User: What surface does this nanobody cover on its target, a pathogenicity island protein from Staphylococcus aureus?

Target: MQNLLRTSVQENKIFQSLSSQTKSILLKKIMRYKKNDYLQFSTFEDTHISKQEFYILMSDLEDKKLVSKVLEVYSPYTKNSTGLILDEIIHFNDTLICDETDEDFEITPDNVKVKYKVII

Starting nanobody: QVQLQESGGGLVQPGGSLRLSCAASGRISDDDYMSWFRQAPGKEREFVAVAIWSDGSRFYADSVQGRFTVSRDDAKNTVYLQMNSLKPEDTAVYYCAIGTREDSTYRYQYWGQGTQVTVSS

Computed backbone of the complex, before any changes:
């Protein structure tokens, strides 16, 4: 599992185009992730990978069934995570009732954070 | 009709460990999420961890990733939060809750009473 994730990252064309320093730091970080851990861009900012490069890499890993996109829902009222984790875009426009305010809101791209669950 | 009861809280030194339990009375659906929240004095309640019944997925707030582990025991209808490498900022009342989905609406419908965790020298 860890070897497959590392190997798949090393073979990715966007990864191969990165600086030697960025490659080294990124691989060291990637190797610490286990099944059911979550990858997100903010954790990788110190590697100097761009947001676009990170998501292209994640899309490749998703195509290879190594990670799966998830959506963490945030409350527009508290700005905190609600702990609701969605795995499909079919849940957009569903409603979440904020437990602190008893007010509801629609689940839209503006109130989710994209993360990638390690599935292998 | 689900009732939740947390236990396992207490006083522990920094770097220590505790295991919280959340016992459920009543049926938990495969579509439900069992989550841990915490609330420190003067702060808003914040998400800590979630266990998803249907596929066994687990998700953690960034502040506890790598230190906390959620697990479940289906035979006892109980969810656990193993807390390692505890820090003073983990001091809070910890709640378990069940998130439900009904008619395209999500809600944390059932809550426990909370258990106090104090991390102090």
């Amino acid at each position: 599992m860890q070897n497959l994730l590392r190997t798949s990252v090393q073979e990715n064309k966007i990864f191969q185009s990165l600086s030697s320093q960025t490659k080294s730091i990124l691989l060291k970080k990637i190797m610490r992730y286990k099944k059911n851990d979550y990858l997100q861009f903010s954790t990788f900012e110190d590697t100097h990978i761009s947001k676009q490069e990170f998501y292209i890499l994640m899309s490749d890993l998703e195509d290879k069934k190594l990670v799966s996109k998830v959506l963490e829902v945030y409350s527009p009222y508290t700005k905190n995570s609600t702990g609701l984790i969605l795995d499909e875009i079919i849940h957009f426009n569903d409603t979440l009732i904020c437990d602190e305010t008893d007010e509801d809101f629609e689940i839209t791209p503006d109130n989710v954070k994209v993360k990638y669950k390690v599935i292998i | 009709q689900v009732q939740l009861q947390e236990s396992g809280g207490g006083l522990v030194q920094p770097g220590g460990s505790l295991r919280l339990s959340c016992a459920a009375s009543g049926r938990i659906s495969d579509d439900d999420y069992m989550s841990w929240f915490r609330q420190a004095p003067g702060k808003e309640r914040e998400f800590v961890a979630v266990a998803i019944w249907s596929d066994g997925s687990r998700f953690y707030a960034d502040s506890v990733q790598g230190r906390f582990t959620v697990s479940r025991d289906d035979a006892k209808n109980t969810v656990y939060l193993q807390m390692n490498s505890l820090k003073p900022e983990d001091t809070a009342v910890y709640y378990c809750a069940i998130g439900t989905r009904e008619d395209s609406t999500y809600r944390y419908q059932y809550w426990g009473q909370g258990t106090q965790v104090t991390v102090s020298s």

Reply: It covers several strands and the loops beside them. The binder's CDR3 pairs backbone to backbone with target Thr95 and Ile97, its CDR2 lies against target Tyr38, and framework residues reach the target loop around Thr82. Numbering is sequential along each chain, with no antibody scheme. All structures and binding changes here are computed, not measured.

User: What does swapping binder aspartate 103 to glycine do?

Reply: Asp103, in CDR3, has no stable contact with the target. The mutant scores about level with the starting design, which remains the incumbent. Glycine makes no contact either, so this side chain probably matters little.

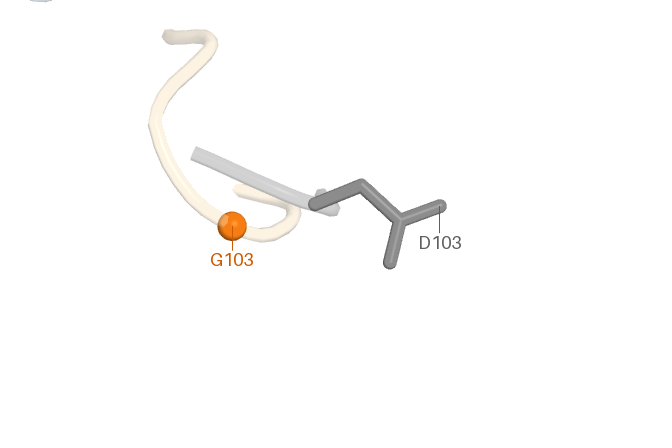
Aspartate 103 to glycine, with no target residue close enough to draw; close-ups show old side chains gray, new ones orange and target residues blue. The close-ups each come from a single predicted structure, whose polar contacts are dashed; some don't hold up in repeat predictions, and the text doesn't count them.

User: And binder arginine 107 to tryptophan?

Reply: This CDR3 arginine rests against target Ile97. With tryptophan, the modelled interaction gets far weaker, and no reliable pose emerges. A flexible, positive side chain may suit this spot near the target's acidic Asp99 and Glu100 better than a rigid, bulky ring.

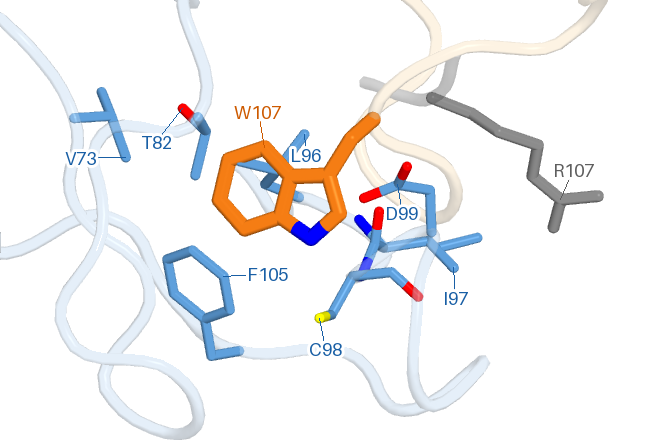
Arginine 107 to tryptophan, overlaid on the earlier pose near target Leu96, Ile97 and Asp99.

User: What about tyrosine 33 to leucine together with arginine 107 to aspartate?

Reply: Binder Tyr33, in CDR1, leans on target Leu84, and Arg107 on target Ile97. The mutant is predicted to bind far worse, and its placement is uncertain. A short, negative side chain beside that acidic stretch could be the trouble, but so could losing the tyrosine ring.

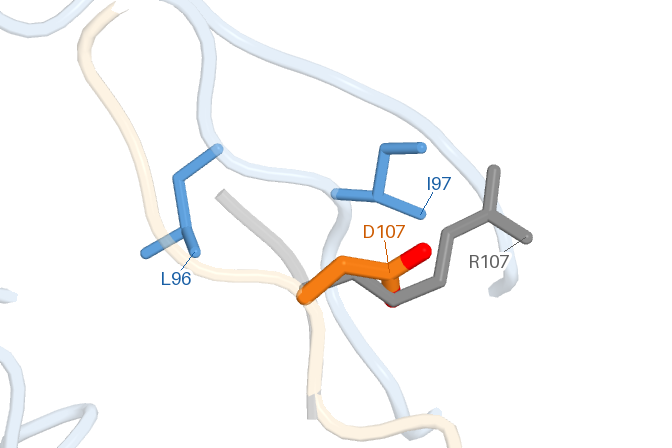
Arginine 107 to aspartate, overlaid on the earlier pose beside target Leu96 and Ile97.

User: Phenylalanine 59 to leucine, with serine 104 to threonine?

Reply: Binder Phe59, in CDR2, nestles among target Tyr38, Glu72, Ile85 and Lys115. Ser104, in CDR3, touches target Asp94 and pairs its backbone with Thr95. This mutant scores below the incumbent and has no dependable pose. Leucine may fill the ring's space poorly, or threonine's branch may crowd the pairing.

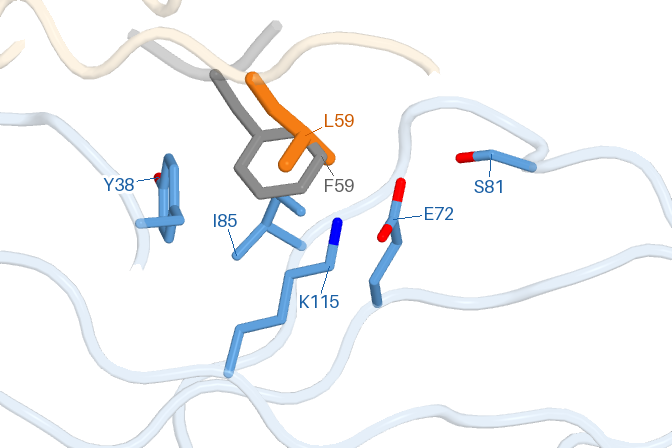
Phenylalanine 59 to leucine, with target Tyr38, Glu72, Ile85 and Lys115.

User: How does arginine 101 to alanine fare alongside tyrosine 108 to tryptophan?

Reply: In the binder's CDR3, Arg101 forms a salt bridge with target Asp94, and Tyr108 hydrogen-bonds to the backbone of target Thr82 and Gly83. Predicted binding is far worse, with no trustworthy pose. Alanine cannot make the bridge and tryptophan lacks the hydroxyl, so either swap might be responsible.

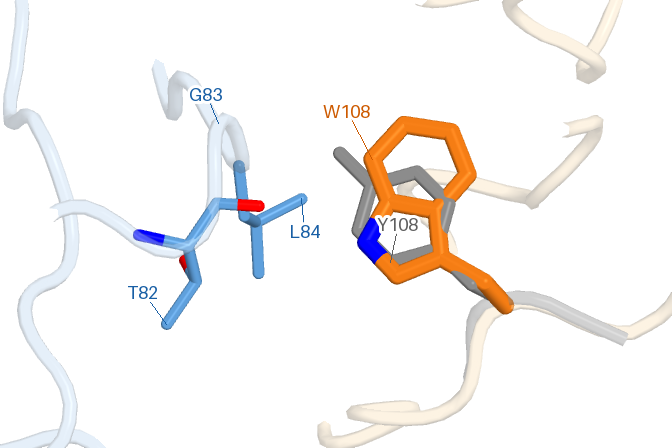
Tyrosine 108 to tryptophan, overlaid on the earlier pose by target Thr82, Gly83 and Leu84.

User: What happens with binder glycine 99 to leucine?

Reply: Gly99, at the start of CDR3, has no lasting contact with the target. The mutant scores above the starting design and becomes the incumbent. Leucine settles against target Leu84, and binder Tyr33 gains a hydrogen bond to the backbone of target Ile85. Covering more nonpolar surface probably outweighs the hydrogen bonds lost from binder Arg58, Gln65 and, in part, Tyr108.

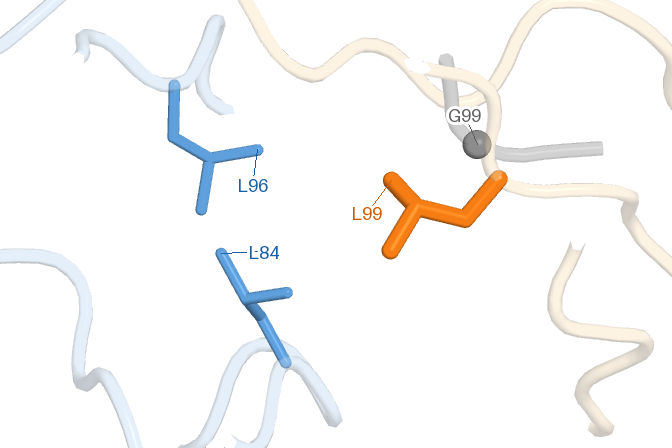
Glycine 99 to leucine, with target Leu84 and Leu96.

User: With Leu99 in place, what about threonine 105 to histidine?

Reply: In the incumbent's CDR3, Thr105 hydrogen-bonds to target Thr95 and lies against Ile97. The modelled interaction is essentially unchanged, so threonine stays. Histidine makes the same contacts, which suggests that the position has room for either polar side chain.

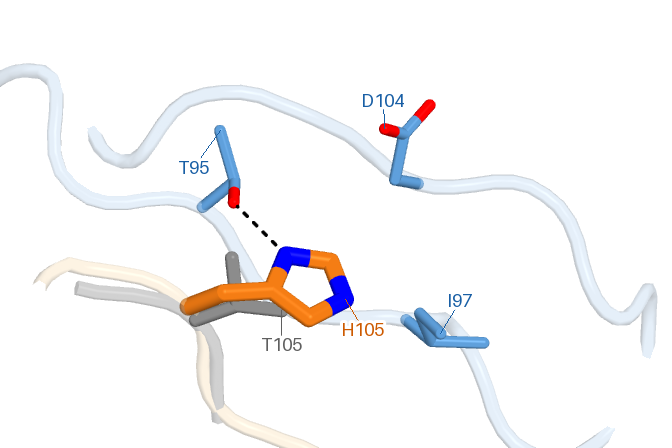
Threonine 105 to histidine, with target Thr95, Ile97 and Asp104.

User: And arginine 58 to valine?

Reply: Binder Arg58, in CDR2, now only grazes target Asn36 and Tyr38. The valine mutant is predicted to bind better and takes over as incumbent. Valine is just as marginal a contact. Elsewhere, binder Glu44 gains a hydrogen bond to target Asn80 while binder Phe47 leaves target Thr82, so the contacts offer no clear explanation.

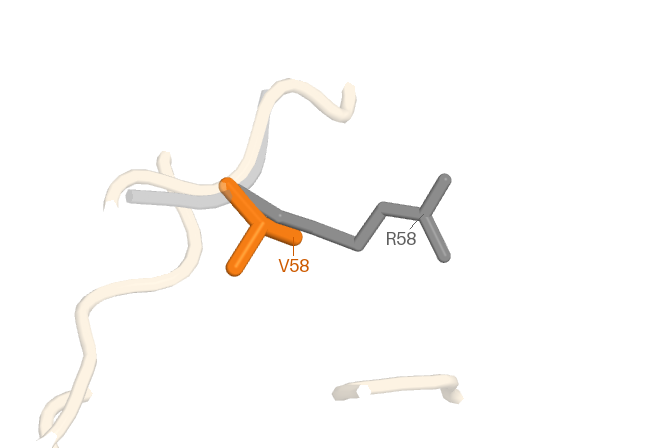
Arginine 58 to valine, with no target residue close enough to draw.

User: What of isoleucine 52 to valine plus tyrosine 108 to histidine?

Reply: Binder Ile52, in CDR2, brushes target Tyr38 and Ile85, while Tyr108 still hydrogen-bonds to the backbone of target Thr82. The modelled interaction gets stronger, and both swaps join Leu99 and Val58 in the incumbent. Val52 only skims target Tyr38. His108 turns to target Asp99, touching it and forming a hydrogen bond, while binder Arg45 gives up its salt bridge there. Histidine is a plausible partner for a carboxylate, but neither swap can be credited alone.

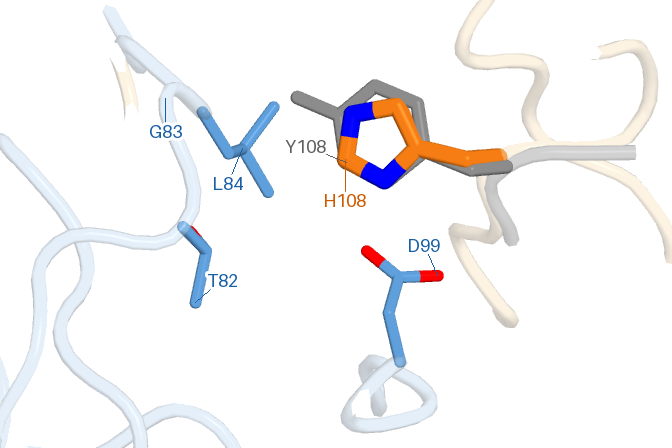
Tyrosine 108 to histidine, with target Thr82, Gly83, Leu84 and Asp99.

User: Phenylalanine 59 to serine, together with histidine 108 to tryptophan?

Reply: Binder Phe59 now touches target Gln40 as well as Tyr38, Glu72, Ile85 and Lys115, and His108 holds target Asp99. This pair scores far below the incumbent. Ser59 keeps target Tyr38 and Ile85 and hydrogen-bonds to Lys115, but loses Gln40 and Glu72. Trp108 moves to target Thr82 and Gly83, and binder Leu99 comes off target Leu84. Thinner packing at both sites is a likely cause.

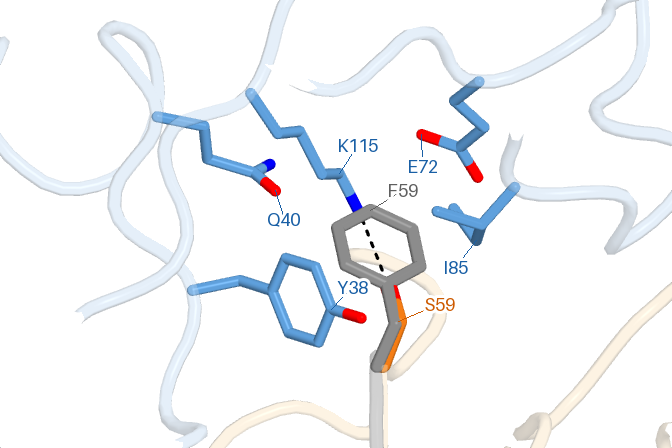
Phenylalanine 59 to serine, with target Tyr38, Gln40, Glu72, Ile85 and Lys115.

User: What does phenylalanine 59 to tyrosine do by itself?

Reply: It adds a hydroxyl to the binder ring lying between target Tyr38, Gln40, Glu72, Ile85 and Lys115. The mutant is predicted to bind worse. Tyrosine keeps target Tyr38 and Ile85 but trades the others for Val70 and Lys117. The site seems closely fitted to phenylalanine, so that even a hydroxyl displaces the ring.

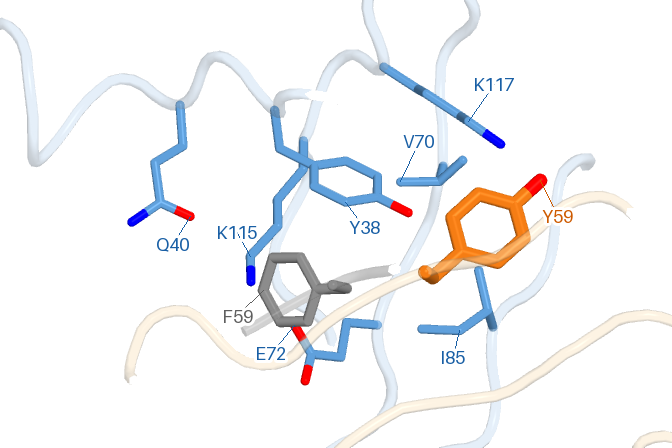
Phenylalanine 59 to tyrosine, with target Tyr38, Gln40, Val70, Glu72, Ile85, Lys115 and Lys117.

User: And serine 57 to alanine?

Reply: Binder Ser57, in CDR2, sits against target Asn36 and Tyr38 and hydrogen-bonds to the latter. Alanine leaves the modelled interaction far weaker. It merely grazes target Lys117, and binder Asp55, Phe59 and Asp62 lose contacts with target Asn36, Gln40 and Ser42, respectively. The serine hydroxyl probably helps hold this whole edge in place.

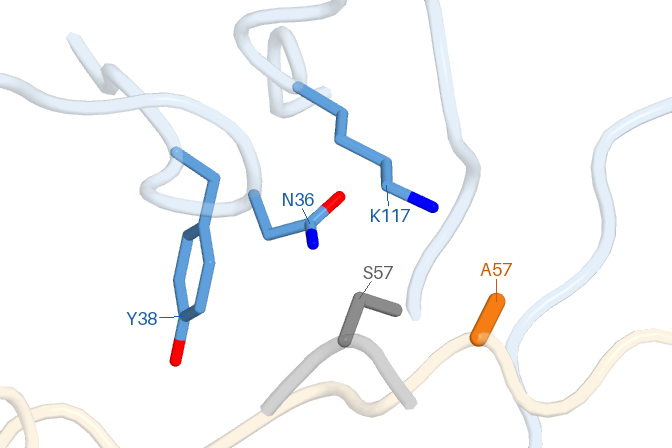
Serine 57 to alanine, with target Asn36, Tyr38 and Lys117.

User: How about valine 58 to glutamine with phenylalanine 59 to isoleucine?

Reply: Binder Val58 hardly reaches target Asn36 and Tyr38, whereas Phe59 fills its site beside Tyr38. The mutant scores far below the incumbent. Gln58 remains peripheral, Ile59 retains only target Tyr38 and Ile85, and the binder shifts, losing hydrogen bonds to target Asn36, Ser42 and Asn80. A branched chain may be a poor substitute for a flat ring, though glutamine could contribute.

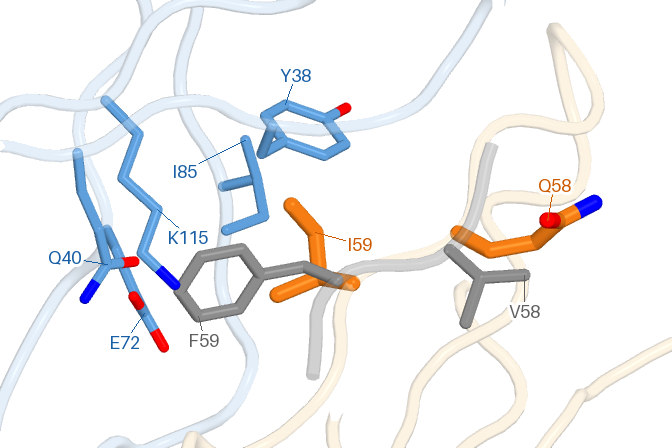
Phenylalanine 59 to isoleucine and valine 58 to glutamine, with target Tyr38, Gln40, Glu72, Ile85 and Lys115.

User: Phenylalanine 59 to tryptophan, paired with tyrosine 106 to histidine?

Reply: Binder Phe59 occupies that same site. Tyr106, in CDR3, nests among target Leu84, Leu86, Asp94, Leu96 and Ile107, hydrogen-bonds to His91, and pairs its backbone with Thr95 and Ile97. The mutant is predicted to bind far worse, and no convincing pose appears. Tryptophan may be too large for its site, or histidine too small and polar for a largely greasy pocket.

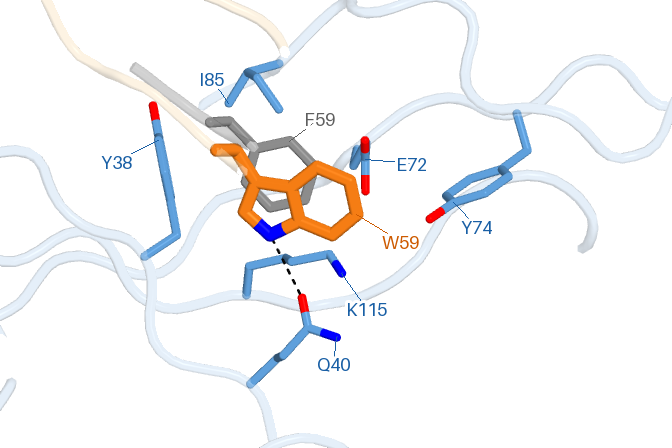
Phenylalanine 59 to tryptophan, with target Tyr38, Gln40, Glu72, Tyr74, Ile85 and Lys115.

User: And valine 50 to isoleucine with aspartate 55 to serine?

Reply: In the binder's CDR2, Val50 lightly touches target Gly83 and Ile85. Asp55 forms a salt bridge with target Lys117 and a backbone hydrogen bond with Asn36. The modelled interaction gets weaker. Ile50 rests on target Gly83, but Ser55 keeps neither bond, and binder Ser57 moves its hydrogen bond from target Tyr38 to Asn36. The lost charge pair is a plausible cause, although the swaps cannot be separated.

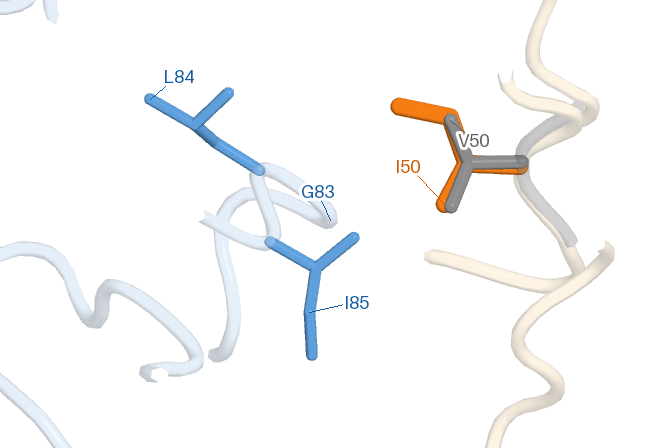
Valine 50 to isoleucine, with target Gly83, Leu84 and Ile85.

User: Which design comes out best overall?

Reply: The one combining isoleucine 52 to valine, arginine 58 to valine, glycine 99 to leucine and tyrosine 108 to histidine. It scores far above the start, with a confidently predicted interface.

Final nanobody: QVQLQESGGGLVQPGGSLRLSCAASGRISDDDYMSWFRQAPGKEREFVAVAVWSDGSVFYADSVQGRFTVSRDDAKNTVYLQMNSLKPEDTAVYYCAILTREDSTYRHQYWGQGTQVTVSS

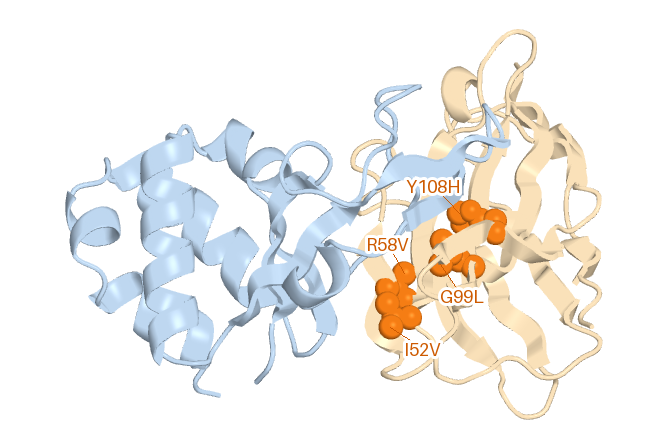
The final complex, with the target pale blue, the binder pale orange and the changed side chains as orange spheres.

User: So what does this target want from a binder?

Reply: In CDR2, the predictions favor phenylalanine at 59 and a small hydrogen-bonding serine at 57, both against target Tyr38, with valine at 58. In CDR3, they favor nonpolar leucine at 99 to cover target Leu84, and arginine at 107 over target Ile97.

Other preferences rest on paired swaps and are less certain: binder Tyr106 in the target's leucine-lined pocket, His108 by target Asp99 with Val52 accompanying it, and the salt bridges from binder Asp55 to target Lys117 and from binder Arg101 to target Asp94. Binder positions 103 and 105 tolerate the swaps tried.

The predictions argue against removing the hydroxyl at binder position 57, adding one at 59, or placing tryptophan at 107. More tentatively, they disfavor other replacements at 59, aspartate at 107 and tryptophan at 108.